# A minibinder against a tRNA-splicing endonuclease

The starting design is a 74-residue minibinder that lays two strands against the tRNA-splicing endonuclease of Saccharolobus islandicus. All structures here are computed rather than measured, so read every effect on binding as a prediction.

Target sequence: MVKALLVGSKVLIPNVDESRYIYSNGFYGKAIGISKPKGPKDIIRPLELSLIESVYLAKKGLIKVIDKNGEVLEYEKLYEYSSKIINKFDIMYRVYEDLREKGFIVRSGVKYGADFAVYTLGPGLEHAPYVVIAVDIDEEITPHELLSFGRVSHSTRKRLVLALVDRKSESVRYIMFKWVKM

Starting design: MAELTDPDVGITVTIDEDTGRVVIDADGAVLRITVPPGFEGRLEVLPQTDRPFERPIAVIVIDEARNTIEMRRV

A model of the two together, with the target as the first chain:
């Protein structure tokens, strides 16, 4: 079980060999100062994990998260902490877990204006074929938001997928924007 | 208000022509959007399987300028 440190809104794996192990086990996280690794061998610096990744890995038993006081945070406590500081954390986590359990590689989609960039093989091996936005079934999507989705799909040339989350059932369903004209 | 239902796939699509609001209800998984002027879009409802992104179960085409919405099984 890999030791990881909670630092604000991120989680750090300080040991480089353990960082490489975690990265190779599903392309989790980003090595500090290394923006475009070609594969696990390029992970020669500590790995930084998002809170979503950290909750998932802690739940899977792959990492042990230690807080600033030196106490172990179980994944339930880390989830609770994360949900208080990240807007829409709970629906994003449902989507993340669902896709990971289906065998996809799931990374941040922030640079595309989306929640996730989703791969079948992994970064450095392919361009991400999909970008995903998590949506609560009880919320409405405004015209401005819909236009933003169109810009994401068009400018990235990626397939945009909306992940519909029912918070009550915790189910996730997917609708793809195949094309959008504006 | 127009409504399309396909009971075989459990999908209902409604559009409020005055507001441009579209509700796609796929067996309780709901997408609520308001389409802007001139919007044209092709939406693919994906199956509840381990491989959801490869084959849609339904295709929905929205054309705001023509005030049309079409749905068909795949």
């Amino acid at each position: 079980m890999v030791k990881a440190l909670l630092v604000g809104s991120k989680v750090l794996i300080p040991n480089v060999d353990e960082s490489r192990y975690i990265y190779s086990n599903g392309f989790y996280g980003k090595a500090i100062g290394i923006s475009k690794p070609k594969g696990p061998k390029d992970i020669i610096r500590p790995l930084e994990l998002s809170l979503i990744e950290s909750v998932y890995l802690a739940k899977k038993g792959l990492i042990k998260v230690i807080d600033k006081n030196g106490e172990v945070l179980e994944y339930e406590k880390l989830y609770e902490y994360s949900s208080k500081i990240i807007n829409k954390f709970d629906i994003m986590y449902r989507v993340y877990e669902d896709l990971r359990e289906k065998g996809f590689i799931v990374r941040s989609g922030v640079k595309y204006g989306a929640d996730f960039a989703v791969y079948t093989l992994g970064p450095g091996l392919e361009h991400a074929p999909y970008v995903v936005i998590a949506v609560d079934i009880d919320e409405e999507i405004t015209p401005h938001e819909l236009l933003s989705f169109g810009r994401v799909s068009h400018s990235t040339r990626k397939r945009l997928v909306l992940a519909l989350v029912d918070r009550k059932s915790e189910s996730v369903r997917y609708i793809m924007f195949k094309w959008v004209k504006m | 208000m127009a409504e399309l239902t396909d009971p075989d796939v459990g999908i209902t699509v409604t559009i409020d022509e005055d507001t441009g609001r579209v509700v796609i209800d796929a067996d309780g998984a709901v997408l609520r959007i308001t389409v802007p002027p001139g919007f044209e879009g092709r939406l693919e409802v994906l199956p509840q399987t381990d491989r959801p992104f490869e084959r849609p179960i339904a295709v929905i085409v929205i054309d705001e300028a023509r005030n049309t919405i079409e749905m068909r099984r795949v």

Below, residues numbered up to 74 are the binder's, and higher numbers are the target's. The binder's fifth strand pairs with the target strand running from Tyr174 to Lys181. Its fourth strand hydrogen-bonds to the backbone of Ile141 and sets Leu31 against Leu162 and Leu164. From a loop, Phe53 reaches Leu99, Phe104, Tyr130, Val161 and Tyr174.

Each design is made from, and compared with, the best so far, called the incumbent.

## The two interface strands

The first design carries I33M/Q48P. Ile33 rests against Ile141 and Leu146, and Gln48 against Arg173. The ranking is essentially unchanged, and the start remains the incumbent. Met33 keeps only Leu146, while Pro48 still meets Arg173, suggesting some latitude at both positions.

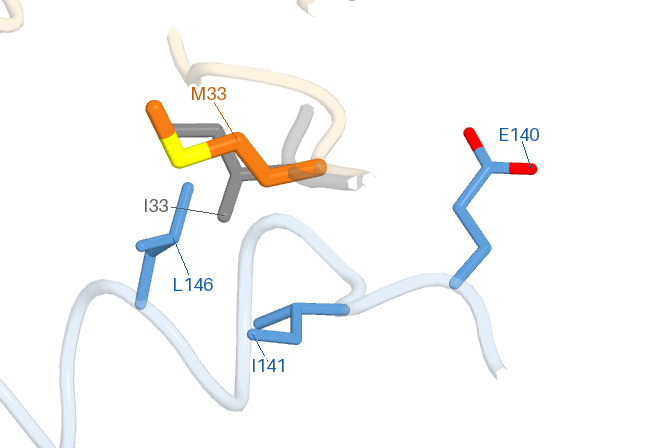
I33M near target Glu140, Ile141 and Leu146, with the old side chain gray, the new one orange and target residues blue. Dashes in these pictures mark polar contacts in a single prediction; the discussion ignores those that don't recur across predictions.

E44D/L46F alters two residues of the fifth strand: Glu44 lies against Lys178, and Leu46 against Tyr174 and Met176. The design probably ranks worse and is set aside. Asp44 forms a salt bridge with Lys178 and Phe46 adds a backbone hydrogen bond to Arg173, but the positive charges of Arg42 and Lys178 now lie close, which may offset these gains.

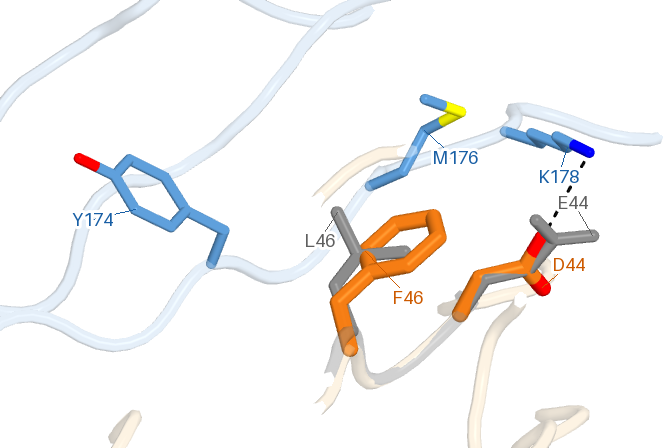
L46F and E44D beside target Tyr174, Met176 and Lys178.

G41I/R42Q/L46F combines the same phenylalanine with changes to Gly41, which only grazes Trp179, and Arg42, which pairs with Lys178. The modelled interface improves, and this becomes the incumbent. Ile41 meets Val180, Gln42 adds hydrogen bonds to Trp179, and the Phe46 backbone again bonds to Arg173. Longer strand pairing and one less positive charge near Lys178 are plausible reasons, though no substitution is isolated.

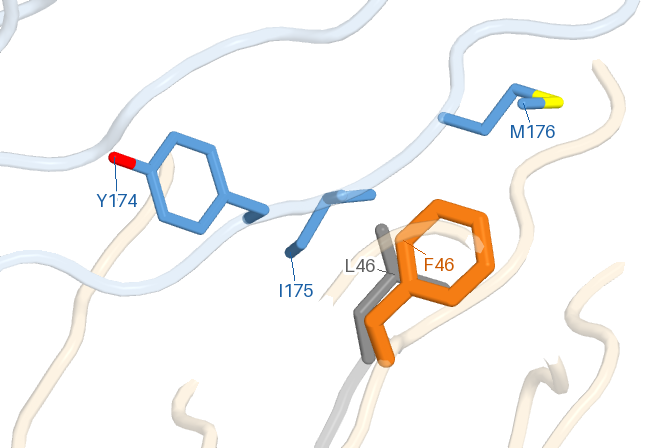
L46F with target Tyr174, Ile175 and Met176.

L31F/F46L/P47W/Q48K enlarges the leucine facing Leu162 and Leu164, reverts position 46, and replaces two loop residues beside Arg173. It ranks far worse. Phe31 trades Leu162 for Ile141 and Ile175, Trp47 also reaches Leu164 and Ile175, and Lys48 makes no lasting contact. The backbone bonds from Ala26 and position 46 to Arg173 disappear. Two large rings may be crowding one patch.

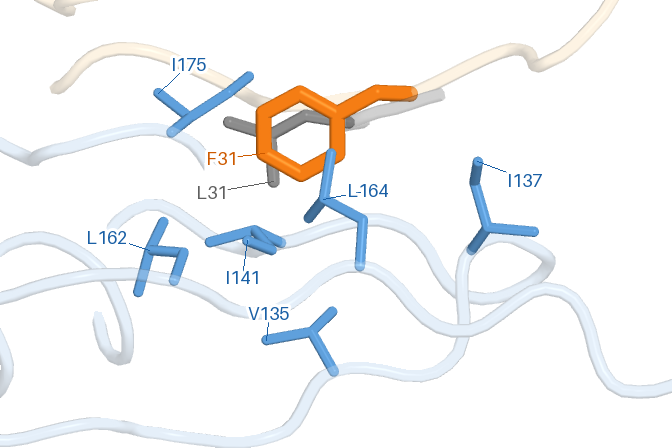
L31F among target Ile141, Leu162, Leu164 and Ile175.

In I15R/I41G/F46I/Q48S, Ile15 has no regular target partner, whereas Ile41 touches Val180, Phe46 pairs with Tyr174, and Gln48 meets Arg173. The predicted effect is strongly negative. Ser48 hydrogen-bonds to Arg173, but Gly41 loses Val180 and Ile46 retains only Met176. The fifth strand seems to loosen at both ends, and Arg15 might disturb the binder's own fold.

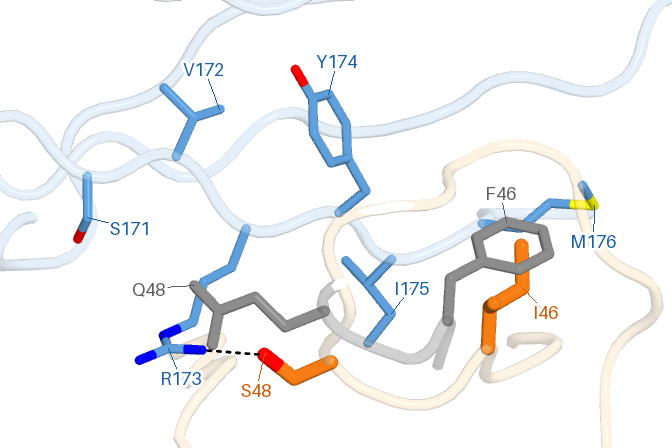
F46I and Q48S along target residues Ser171 to Met176.

L31A/T49P shortens the side chain lying on Leu162 and Leu164 and replaces a threonine at the fringe of Lys102. The pair is predicted to weaken binding greatly. The binder cannot be placed reliably, so there are no new contacts to read. Lost hydrophobic packing at position 31 is a reasonable guess, although the proline may contribute.

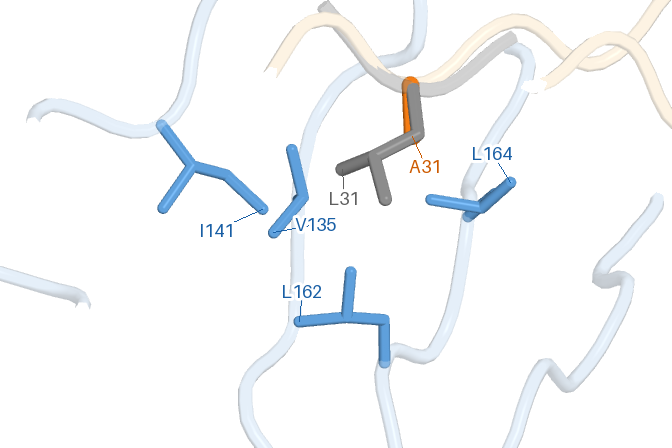
L31A with target Val135, Ile141, Leu162 and Leu164.

A29H/I33L/V35G/T49P changes Ala29, on Leu164 and Arg173, and Ile33, on Ile141 and Leu146, along with two peripheral loop residues. This design ranks worse. His29 spreads from Ile137 to Arg173 and hydrogen-bonds to Ser171, Leu33 keeps both partners, and Pro49 meets Arg173 and Tyr174. However, Thr34 leaves Pro143 and Pro36 leaves Leu147, perhaps because the glycine between them loosens the chain.

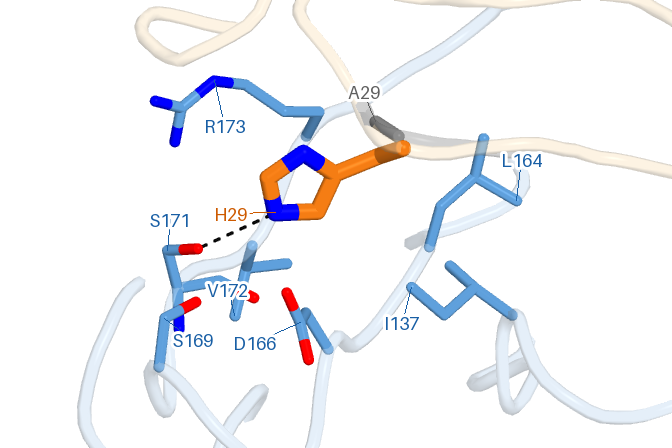
A29H near target Ile137, Leu164, Asp166, Ser171 and Arg173.

L31F/R32M revisits the leucine on Leu162 and Leu164 together with Arg32, which touches Glu140 and hydrogen-bonds to the backbones of Ile137 and Ile141. The modelled interface deteriorates sharply. The binder shifts position: Phe31 leaves Leu164 and reaches Val135 and Leu146, Met32 touches only Pro143, and Arg21 loses its salt bridge to Glu140. Extra bulk, lost polar anchoring or both could explain the move.

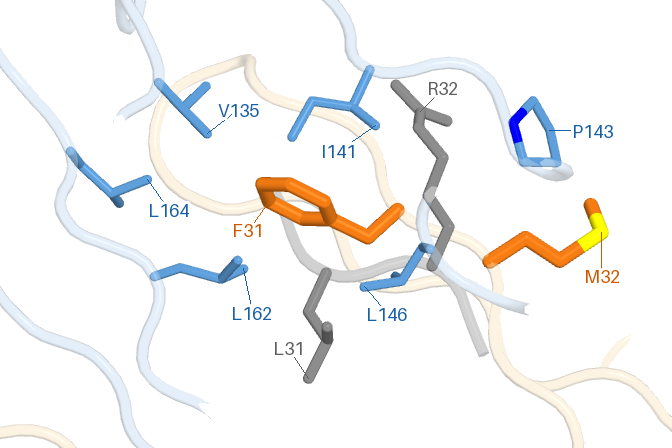
L31F and R32M near target Ile141, Pro143, Leu146 and Leu162, with the old binder overlaid on the new pose.

## The loops and the surface around target Trp179

I33L/F39A reshapes the side chain on Ile141 and Leu146 and removes a ring that contacts Leu147, Val180, Lys181 and Met182. The predicted effect is positive, and both substitutions are carried forward. Leu33 keeps Ile141, Ala39 and Pro36 settle on Trp179, and Glu40 gains a backbone hydrogen bond with Val180, although Gln42 loses its own with Trp179. The loop may sit more comfortably this way, but the credit belongs to the pair.

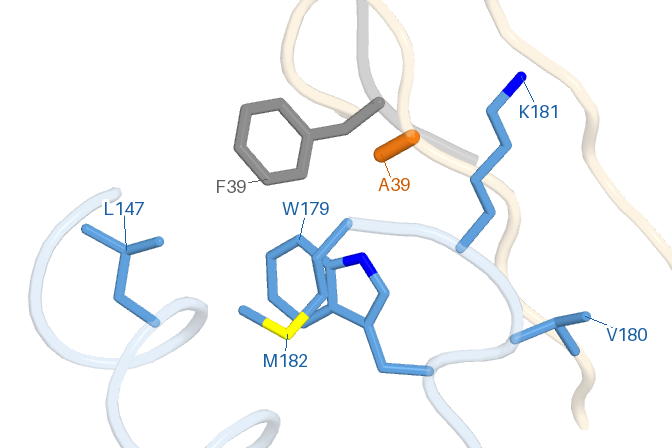
F39A with target Leu147 and Trp179 to Met182.

A29Q/P36M/E40W/P52I spans the interface: Ala29 touches Leu164 and Arg173, Pro36 touches Trp179, Glu40 pairs with Val180 and Lys181, and Pro52 meets Lys102, Phe104 and Tyr174. It ranks worse than the new incumbent. Met36 adds contacts and Ile52 keeps its partners, but Gln29 gives up Leu164 while bonding to Ser171, and Trp40 loses the backbone bond with Lys181. Removing two prolines may also cost rigidity.

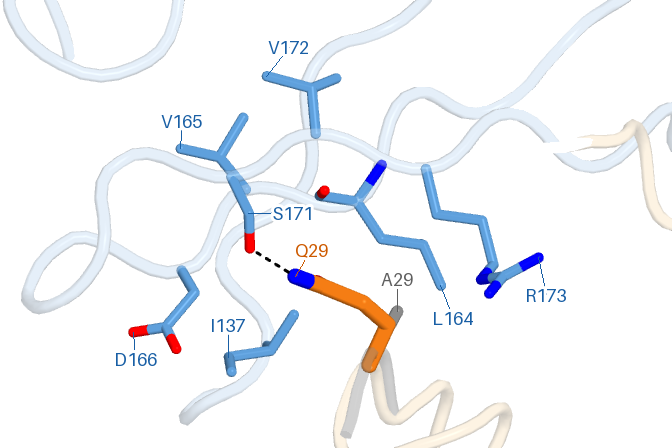
A29Q beside target Leu164, Ser171 and Arg173.

R32T/P36W/G38W/F53M replaces the arginine bonded to Ile137 and Ile141, the proline on Trp179, a glycine skimming Lys181, and the ring among Leu99, Phe104 and their neighbours. The combination is predicted to weaken binding severely. No dependable placement emerges, so contacts cannot explain the result. Changing two well-connected residues while adding two tryptophans to one loop may be too disruptive.

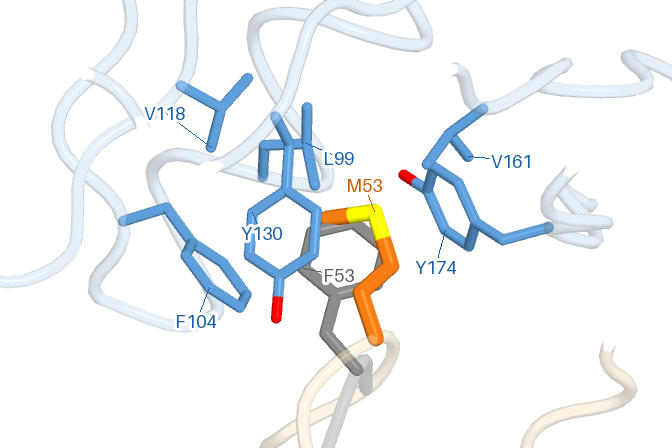
F53M among target Leu99, Phe104, Tyr130, Val161 and Tyr174.

L33M/Q48P changes the leucine on Ile141 and the glutamine on Arg173. The predicted effect is neutral, and the incumbent stays. Met33 exchanges Ile141 for Leu146, and Pro48 maintains contact with Arg173. As in the first design, one hydrophobic side chain appears able to stand in for another at position 33.

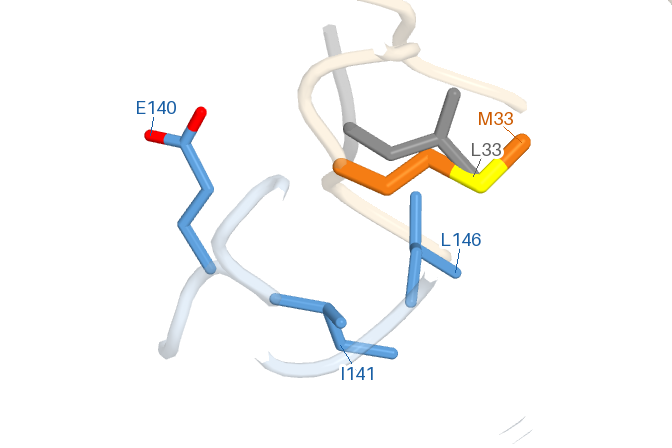
L33M near target Glu140, Ile141 and Leu146.

In D16L/G38D/F46I, Asp16 has no consistent target contact, Gly38 brushes Lys181, and Phe46 makes backbone hydrogen bonds with Arg173 and Tyr174. The modelled interface deteriorates. Leu16 and Asp38 add little, while Ile46 touches Tyr174 and Met176 but lacks both bonds. Both Ile46 designs lose this pairing, hinting that a side chain branched next to the backbone fits poorly here.

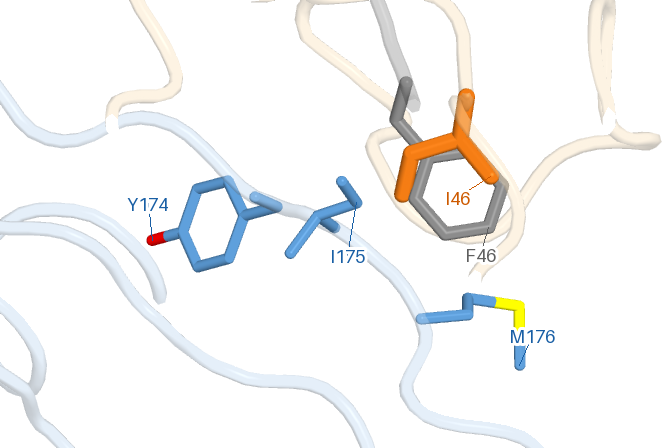
F46I against target Tyr174, Ile175 and Met176.

D27Q/A39M/Q48E alters Ala39, on Trp179, and two neighbours of Arg173, of which Asp27 scarcely reaches it. The predicted effect is probably negative. Gln27 and Glu48 behave much like their predecessors. Met39 extends to Leu146 and Phe177 while Pro36 loses Trp179, so the longer side chain may displace existing packing.

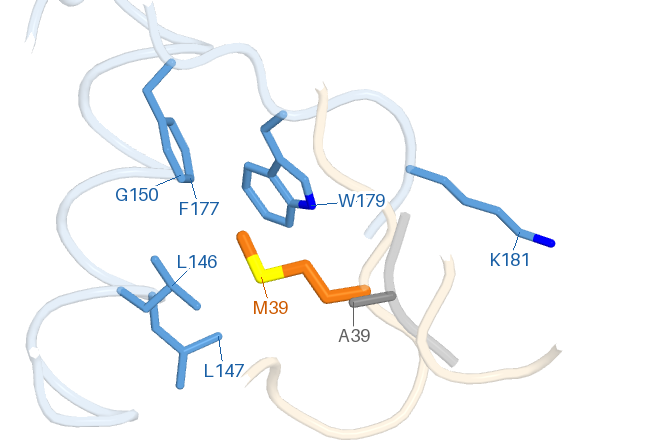
A39M with target Leu146, Phe177 and Trp179.

A39F/Q42K restores the ring in place of the alanine on Trp179 and changes the glutamine paired with Lys178. It ranks about level with the incumbent, which is retained. Phe39 regains its earlier partners, Lys42 pairs with Lys178 and Trp179, and Glu40 forms a salt bridge with Lys181 but leaves Val180. This region apparently allows two comparable arrangements, so neither a small residue at 39 nor a neutral one at 42 looks essential.

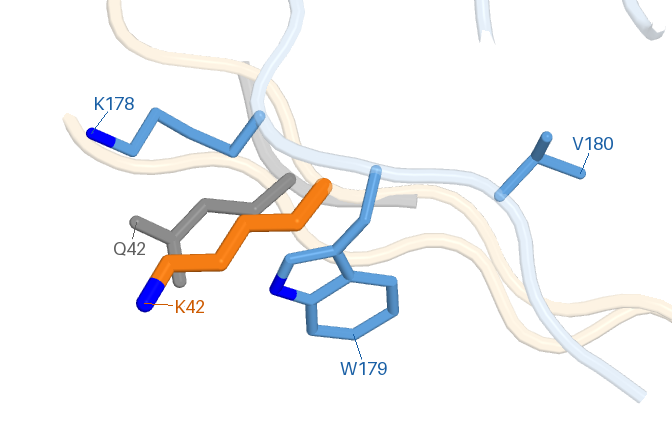
Q42K beside target Lys178, Trp179 and Val180.

## The fourth strand and the patch around target Arg173

A29I/Q48E changes two residues touching Arg173, with Ala29 also resting on Leu164. The pair is predicted to weaken binding. Ile29 adds Ile137 and Glu48 forms a salt bridge with Arg173, so the contacts do not account for the decline. Q48E also appears in a design that probably ranks worse, but is never tested alone.

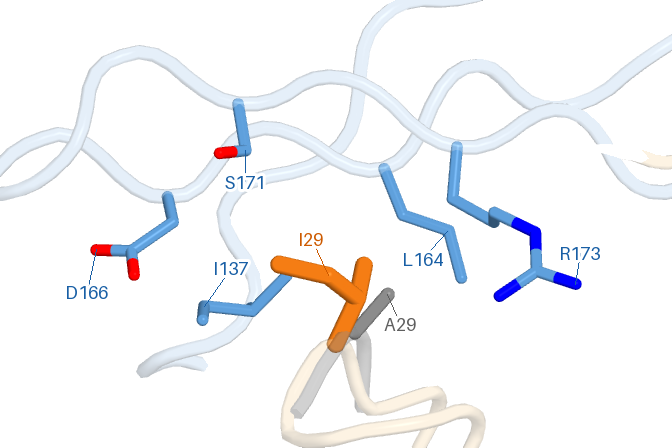
A29I near target Ile137, Leu164 and Arg173.

T34R/G38R/D50A replaces residues in only glancing contact: Thr34 with Glu140 and Leu146, Gly38 with Lys181, and Asp50 with Lys102. The design ranks worse. Arg34 meets Glu140 and Pro143 and pairs with Ile141, but Arg32 loses Glu140 and Pro36 loses Trp179. The two arginines of the fourth strand may compete for one glutamate, while Arg38 and Ala50 remain marginal.

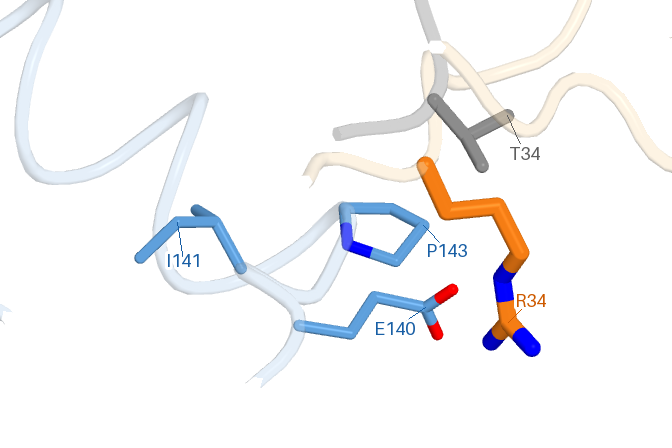
T34R with target Glu140, Ile141 and Pro143.

A29F/V35L/E44D/Q48P changes Ala29 on Leu164 and Arg173, the unengaged Val35, Glu44 in its salt bridge with Lys178, and Gln48 on Arg173. The set is predicted to strengthen binding and becomes the incumbent. Phe29 covers Ile137, Leu164, Asp166 and Ser171 to Arg173. Leu35 just reaches Leu146, Asp44 keeps Met176 without the salt bridge, and Pro48 stays on Arg173. The new ring is a plausible contributor, but it is not isolated, and histidine covers the same residues in a design that ranks worse.

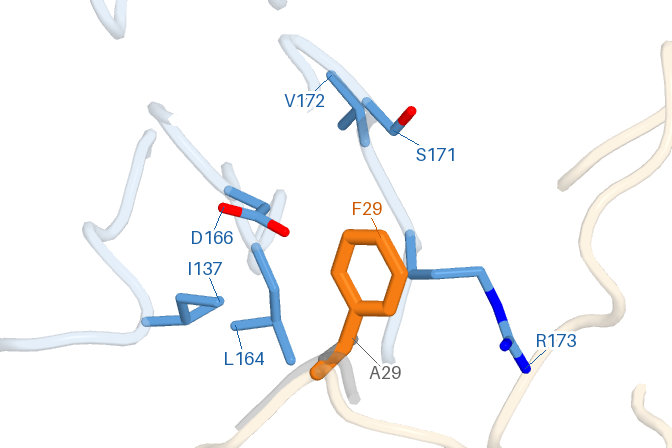
A29F among target Ile137, Leu164, Asp166, Ser171, Val172 and Arg173.

## The whole interface

The best design overall carries A29F/I33L/V35L/F39A/G41I/R42Q/E44D/L46F/Q48P. It ranks far better than the start, and its interface is predicted with confidence.

Final design: MAELTDPDVGITVTIDEDTGRVVIDADGFVLRLTLPPGAEIQLDVFPPTDRPFERPIAVIVIDEARNTIEMRRV

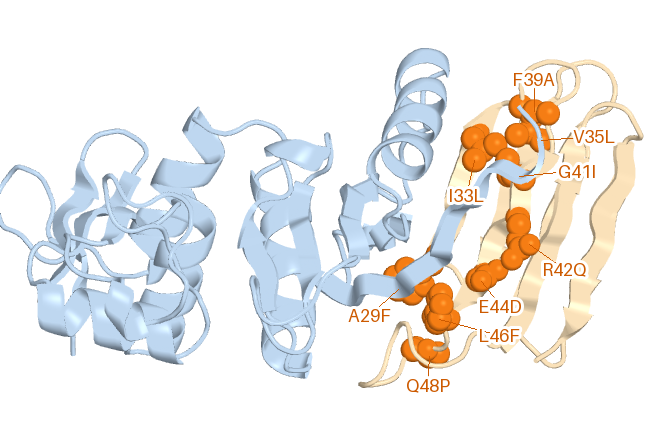
The final complex, with the target pale blue, the binder pale orange and side chains that differ from the start as orange spheres.

The predictions favor a binder that preserves backbone pairing from positions 40, 42, 44 and 46 to the target strand between Tyr174 and Lys181. Hydrophobic side chains at 41, 43 and 45 cover Ile175, Phe177 and Trp179, and phenylalanine at 46 lies over Tyr174 and Met176. On the fourth strand, they favor phenylalanine at 29, leucine at 31, a hydrogen-bonding arginine at 32 and a medium-sized hydrophobic residue at 33. Arg21 supplies a salt bridge to Glu140, and Phe53 fills the hydrophobic site by Phe104. Positions 39, 42 and 48 allow some variety.

Because the substitutions come in groups, the cautions are inferences. The predictions disfavor shrinking or enlarging Leu31, replacing Arg32 or Phe53, and placing isoleucine at 46. Extra packing or a new salt bridge is no guarantee of a better ranking, particularly when it comes at the expense of backbone hydrogen bonds.